How does a protein get a grip on a surface that is partly oily, partly charged and partly bare backbone? That was the problem posed by this site on the single-stranded DNA-binding protein of Tenacibaculum maritimum, where a helix lay beside a strand. The binder was a nanobody, and each trial mutated the best design so far, the parent. Every structure and outcome here came from computational prediction and assessment of the interface, with nothing measured.

The target sequence was: MSSLKNSVTLFGNILNNPKLIPQSNNRKLVVFNFNVVEDYKDSNRKKRVSATIVNVIAWNEKAQYIYDNLKKGTQIAIDGRIKTRQLKIDRNTEYKTEVQIDEFLILNT

The starting nanobody was: QVKLEESGGGLVQAGGSLRLSCAASERTSRILNMAWFRQAPGAEREFVAVIKWYGGDTYYADSVKGRFTISRDNAKVTVYLQMNNLKREDTAVYFCAVSRRFRPSTEPERYNYWGQGTQVTVSS

Folding the sequences together gives this model.
């Protein structure tokens, strides 16, 4: 990694079938929601699972592979970085913060 | 779990050719890279070649570039290593490996499953 200040490592499962979105200049974007799974014990010492849902994107050949081969429920480990897209909706500017995949590892189905 | 079966090793004279094969078990739909490594006696396992399953891109160690060709048969879930113009320094046990990581790698620790190896011996 060329920078450690914007680095995200996640483990979890895909929440919805990835969607492939064609872009200008022959770029490809895949988007999906991802359930980040963390284990912890509550005050009663029982094992609990914490769920954090993040938006995840990938570009080009990663995007095509994910669209063609991964689906809701697939477990993966993600190394990536946080990216924000600026969106213009009517006259307003909105920001969407996403995890951009740099690398992934398929775990179990 | 993936079971890997290598074949095609043997004894060959310098300048000769061999073709190695590695077949993966039927539970391999999650293969992303298949690679060949080799290990000479007393040495560490070294990278030889890798093929990305999606897209088919190939990468080679400098020591084998131009002489070895990695290829695949998707239907049989099999990877091949065509070795031409063999040299004495190519003598080693050749191992097939599979990765579930998207990026191919030259590092053995990035590979999830390994075959038992097949011996290649190049005589003068």
């Amino acid at each position: 990694m060329s920078s450690l200040k914007n680095s995200v490592t996640l483990f979890g499962n895909i929440l919805n079938n990835p969607k492939l979105i064609p872009q200008s200049n022959n770029r490809k974007l895949v988007v999906f929601n991802f359930n980040v799974v963390e284990d912890y014990k509550d005050s009663n010492r029982k094992k609990r699972v914490s769920a954090t849902i993040v938006n995840v994107i990938a570009w080009n050949e990663k995007a095509q592979y994910i669209y063609d081969n991964l689906k809701k429920g697939t477990q993966i480990a993600i190394d990536g970085r946080i990216k924000t897209r600026q969106l213009k909706i009517d006259r307003n500017t909105e920001y969407k913060t996403e995890v951009q995949i740099d690398e992934f590892l398929i775990l179990n189905t | 779990q993936v079971k890997l079966e290598e074949s095609g090793g043997g004894l060959v004279q310098a300048g000769g050719s061999l073709r190695l094969s590695c077949a993966a078990s039927e539970r391999t739909s999650r293969i992303l890279n298949m690679a060949w490594f080799r290990q000479a006696p007393g040495a560490e396992r070294e990278f030889v070649a890798v093929i990305k399953w999606y897209g088919g891109d190939t990468y080679y160690a400098d020591s084998v570039k131009g002489r070895f060709t990695i290829s695949r048969d998707n239907a049989k879930v099999t990877v091949y290593l065509q070795m031409n113009n063999l040299k004495r320094e190519d003598t080693a046990v050749y191992f097939c490996a599979v990765s579930r990581r998207f990026r191919p790698s030259t590092e053995p620790e990035r590979y999830n499953y390994w075959g038992q190896g097949t011996q290649v011996t190049v005589s003068s």

Residues were numbered sequentially along each chain, without an antibody numbering scheme. At the start, the binder's CDR3 loop ran along the target strand from Glu103 to Leu107, CDR2 met the helix around Glu61, Tyr65 and Asp68, and CDR1 touched both.

## Trial 1: R101K

We began in CDR3, where binder Arg101 rested against target Leu105. With lysine there, the design scored below the parent. The variant could not be placed reliably, so the cause was unclear, but keeping the positive charge was evidently not enough.

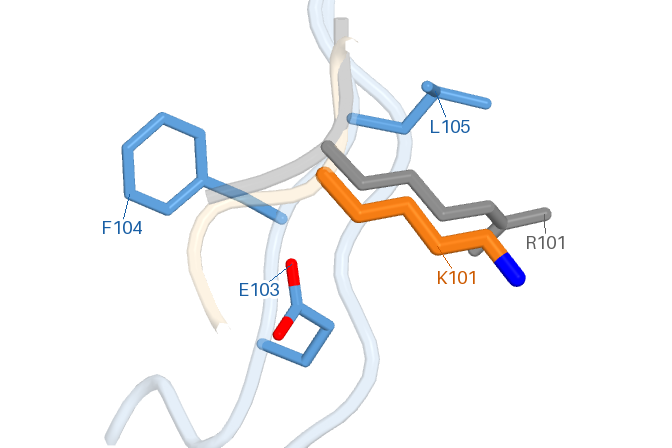
R101K beside target Glu103, Phe104 and Leu105, with the old side chain gray, the new one orange and target residues blue. Here and below, any dashes link polar atoms that lie close in one sampled model; some don't hold up in repeat predictions, and the text doesn't count them.

## Trial 2: F102T

Next door, binder Phe102 lay against target Glu61, Lys62, Tyr65 and Phe104, while its backbone hydrogen-bonded to Glu103 and Phe104. Threonine reduced predicted binding. No trustworthy binding geometry emerged; plausibly, a small polar side chain could not span helix and strand as the ring had.

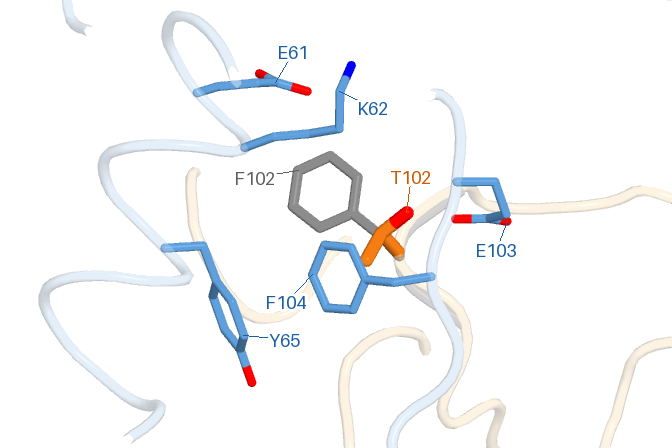
F102T laid onto the parent's pose, with target Glu61, Lys62, Tyr65 and Phe104.

## Trial 3: R103K

Binder Arg103 hydrogen-bonded to the backbone of target Asp102, and met target Glu103 through packing and a bond from its own backbone. Lysine was favored by the calculation, and this design became the parent. The Glu103 contacts survived and the Asp102 bond disappeared. That loss did not explain the gain, though a less bulky tip may have fitted more easily.

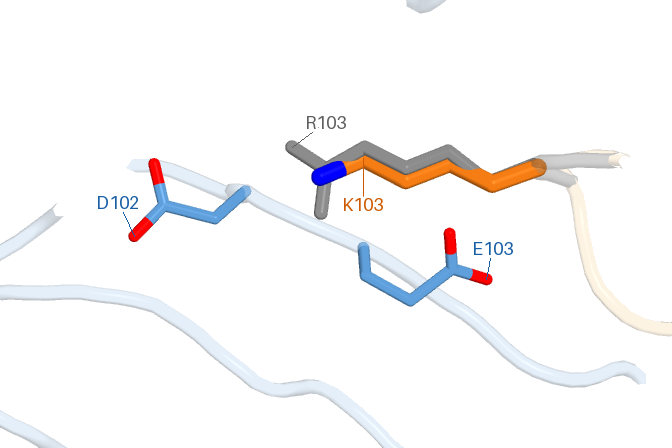
R103K beside target Asp102 and Glu103.

## Trial 4: L32V

Over in CDR1, the parent's Leu32 nestled against target Tyr65, Phe104 and Ile106. On shortening it to valine, computed binding went down. Only the Tyr65 contact remained, suggesting that valine was suitably oily but could not reach the strand.

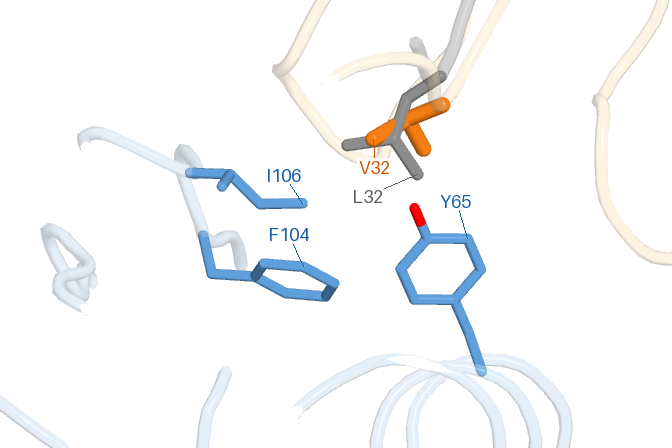
L32V with target Tyr65, Phe104 and Ile106.

## Trial 5: L32G/F102Y/K103R

This trial removed that same leucine side chain, added a hydroxyl to binder Phe102 between the target's helix and strand, and restored arginine in place of binder Lys103, beside target Glu103. The modelled interface deteriorated sharply. There was no dependable arrangement to inspect. Lost packing or a crowded hydroxyl could have contributed, but their shares could not be separated.

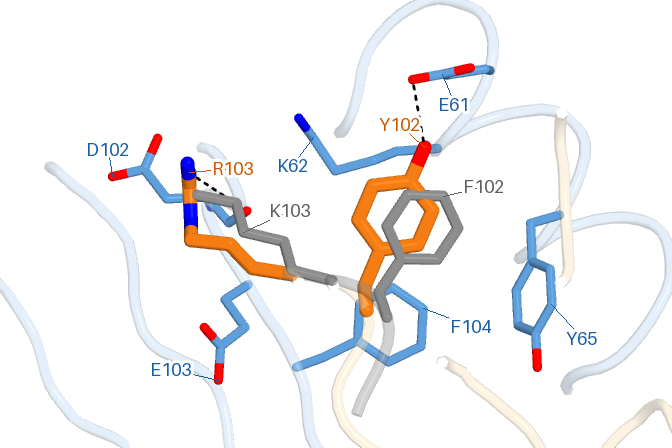
F102Y/K103R with target Glu61, Lys62, Tyr65, Asp102, Glu103 and Phe104.

## Trial 6: K52R

In CDR2, binder Lys52 formed a salt bridge with target Glu61. Arginine left predicted binding essentially unchanged, and the parent was kept. The bridge formed again, so either positive group seemed able to serve this acid.

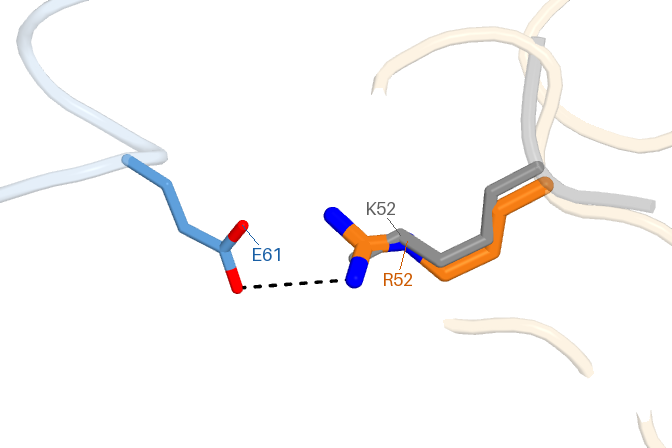
K52R beside target Glu61.

## Trial 7: S29L/K52R/R100N

The same swap opposite target Glu61 returned, along with mutations of binder Ser29, whose backbone hydrogen-bonded to target Tyr65, and binder Arg100, paired backbone to backbone with target Ile106. Computed binding went up substantially, and all three mutations were carried forward.

Leu29 now leaned on target Asn69 and Thr109, while binder Arg30 lost its Thr109 contact. Arg52 maintained the salt bridge. Asn100 preserved the backbone pairing and added a side-chain hydrogen bond to the Ile106 backbone. Since K52R alone had been neutral, the new packing, the new bond or both probably drove the gain.

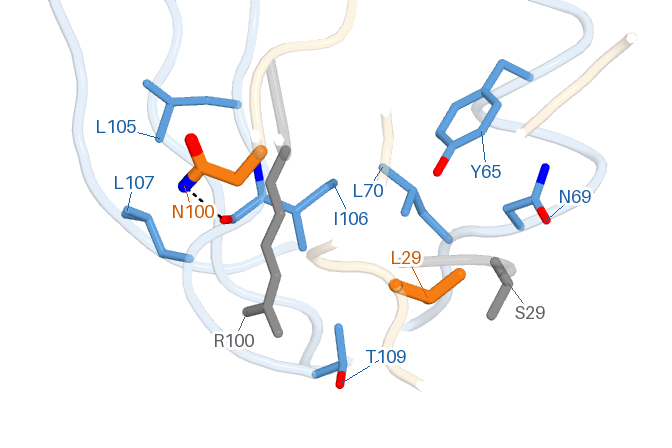
S29L/R100N with target Tyr65, Asn69, Ile106 and Thr109.

## Trial 8: L29F/R30E/R101V

In the new parent, Leu29 touched target Asn69 and Thr109, Arg30 touched target Ile106, and Arg101 touched target Leu105. Replacing them with phenylalanine, glutamate and valine was strongly disfavored by the calculation. The binder's position became uncertain, and with size, branching and charge all changing together, no single mutation could take the blame.

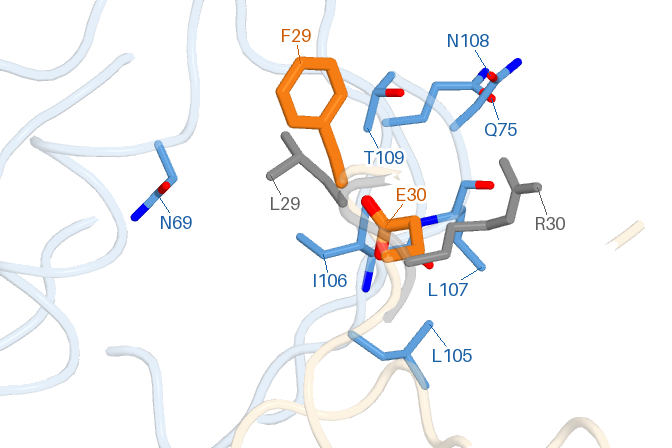
L29F/R30E laid onto the parent's pose, near target Asn69, Ile106 and Thr109.

## Trial 9: R30I/R101H/F102Y

Here the binder arginines against target Ile106 and Leu105 changed together with Phe102, the ring between helix and strand. The variant scored far below the parent. Its contacts could not be read with confidence. F102Y had now appeared in two large losses, which cast suspicion on the hydroxyl without isolating it.

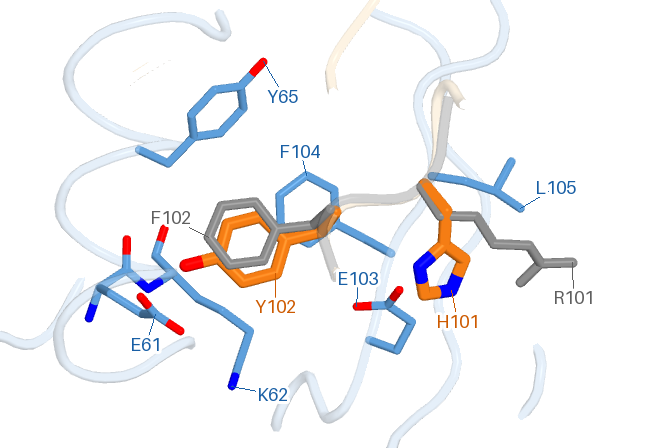
R101H/F102Y laid onto the parent's pose, with target Tyr65, Phe104 and Leu105.

## Trial 10: Y54R

Binder Tyr54 sat against target Tyr65 and hydrogen-bonded to target Asp68. With arginine in its place, predicted binding was greatly reduced. Arg54 still touched Tyr65, but bonded to target Asn69 and made no salt bridge with Asp68; elsewhere, binder Leu29 gained contact with target Ile106. The rigid tyrosine ring probably held its hydroxyl toward Asp68 in a way that a flexible chain did not reproduce, despite its complementary charge.

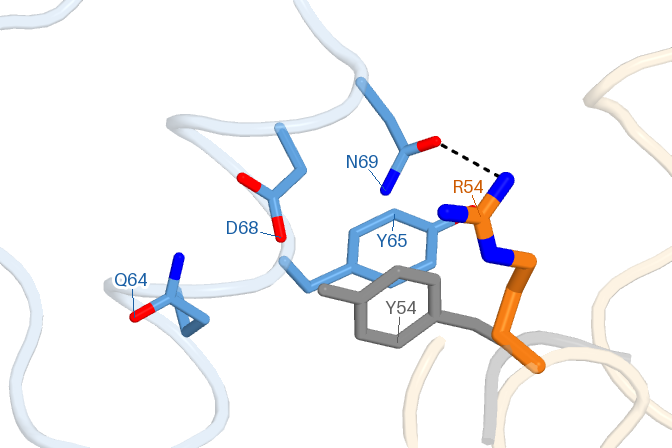
Y54R with target Tyr65, Asp68 and Asn69.

## Trial 11: K103S

Binder Lys103 lay along target Glu103 and bonded to it through its own backbone. With serine, the modelled interface improved, giving a new parent. Ser103 kept the backbone bond and traded the packing for a side-chain hydrogen bond to Glu103, while binder Leu29 picked up target Ile106. A short hydroxyl-bearing side chain may have engaged the glutamate with less flexibility to give up.

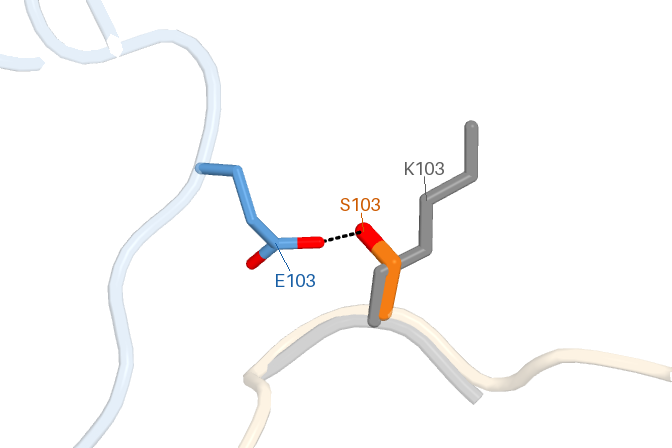
K103S beside target Glu103.

## Trial 12: N100W

Binder Asn100 touched target Leu105 and held the backbone of target Ile106 through both main chain and side chain. Tryptophan sent computed binding steeply down. Trp100 contacted target Leu107 instead, and the Ile106 bonds were gone, as though its bulk had pried this part of the loop off the strand.

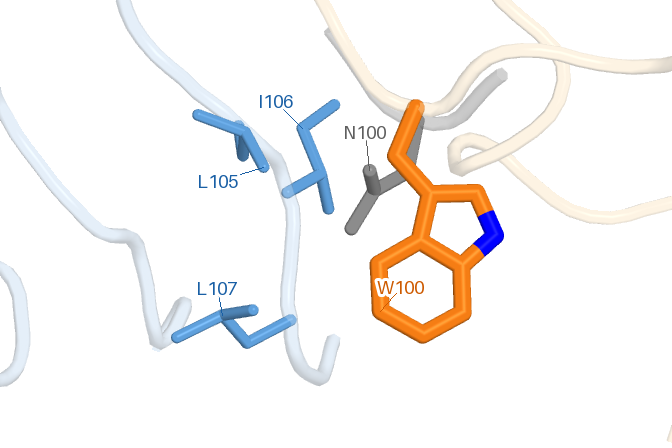
N100W with target Leu105, Ile106 and Leu107.

## Trial 13: F102E

We returned to binder Phe102, still among target Glu61, Lys62, Tyr65 and Phe104. Glutamate was heavily disfavored by the calculation. The prediction settled on no convincing complex. Presumably a carboxylate could not replace the aromatic packing, and Glu61 may have repelled it despite the nearby Lys62.

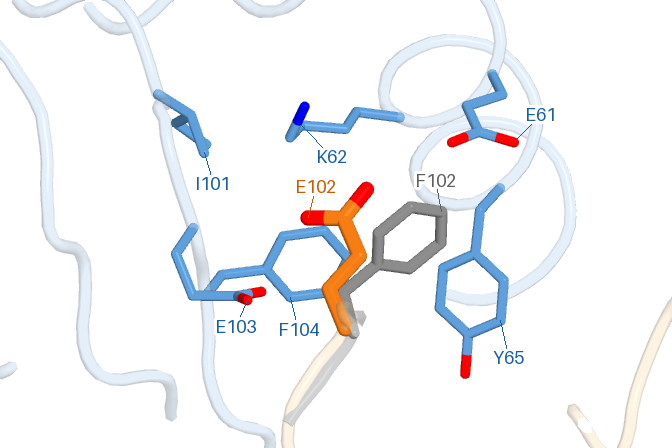
F102E laid onto the parent's pose, with target Glu61, Lys62, Tyr65 and Phe104.

## Trial 14: N100L

Leucine offered a similarly sized, nonpolar replacement for binder Asn100, which touched target Leu105 and bonded to target Ile106. This design scored far below the parent. Leu100 kept the Leu105 contact but lost the Ile106 bonds, although the backbone of binder Leu29 gained a bond to target Tyr65. That suggested the amide's chemistry mattered beyond its size.

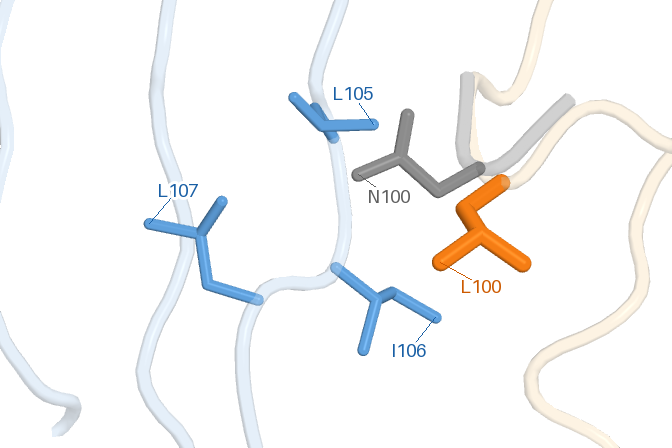
N100L with target Leu105, Ile106 and Leu107.

## Trial 15: N100Y

Tyrosine, itself able to hydrogen-bond, next replaced binder Asn100 against target Leu105 and Ile106. The modelled interface deteriorated markedly. Tyr100 retained the packing and the backbone pairing, but lacked the side-chain bond to Ile106. All three replacements for asparagine lacked that bond, as had the original arginine, pointing to the value of a short, well-placed amide.

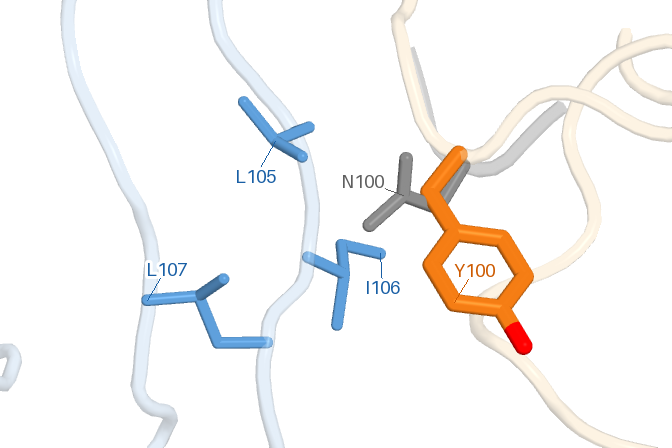
N100Y with target Leu105, Ile106 and Leu107.

## Trial 16: L32Y

Binder Leu32, in this parent touching target Tyr65 and Ile106, was enlarged to tyrosine. Predicted binding was severely reduced, and the parent stayed. No reliable placement was found, but alongside the valine result, this suggested a space suited to leucine's size and shape.

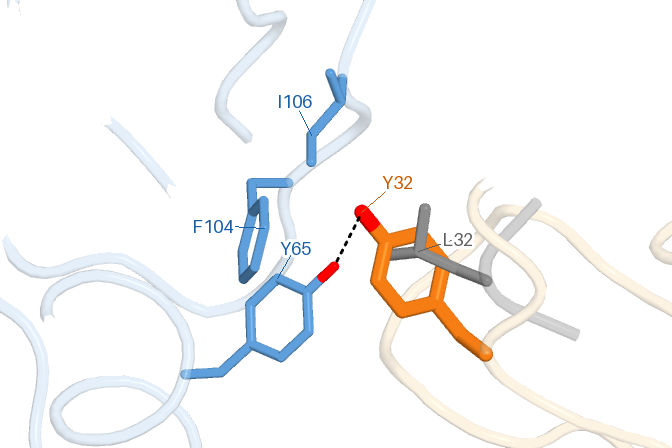
L32Y with target Tyr65, Phe104 and Ile106.

## What the predictions favored

The best design came from trial 11 and carried S29L/K52R/R100N/R103S relative to the start. It scored far above the starting nanobody, with a confidently predicted interface.

Its sequence was: QVKLEESGGGLVQAGGSLRLSCAASERTLRILNMAWFRQAPGAEREFVAVIRWYGGDTYYADSVKGRFTISRDNAKVTVYLQMNNLKREDTAVYFCAVSNRFSPSTEPERYNYWGQGTQVTVSS

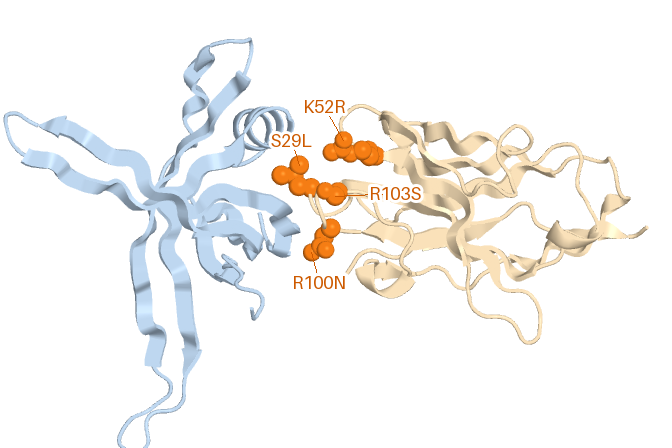
The whole final complex, with the target pale blue, the binder pale orange and side chains that differ from the start as orange spheres.

So what did this target want? Along its strand, the predictions favored backbone pairing supported by short polar side chains: binder Asn100 at the backbone of target Ile106, and binder Ser103 at target Glu103. Between helix and strand, they favored the hydrophobic binder residues Phe102 and Leu32, with Leu29 a plausible addition that was never tested alone. On the helix, they preferred binder Tyr54 against target Tyr65 and Asp68, and accepted lysine or arginine at binder position 52, opposite target Glu61. Against target Leu105, arginine did better than lysine at binder position 101.

The binder changes to avoid, by these calculations, were aromatic or oily side chains at 100, small polar or acidic ones at 102, a shorter or much bulkier one at 32, and arginine at 54. Overall, the predictions favored side chains whose length and shape suited their contacts, and positive charge near an acid was no substitute for that fit.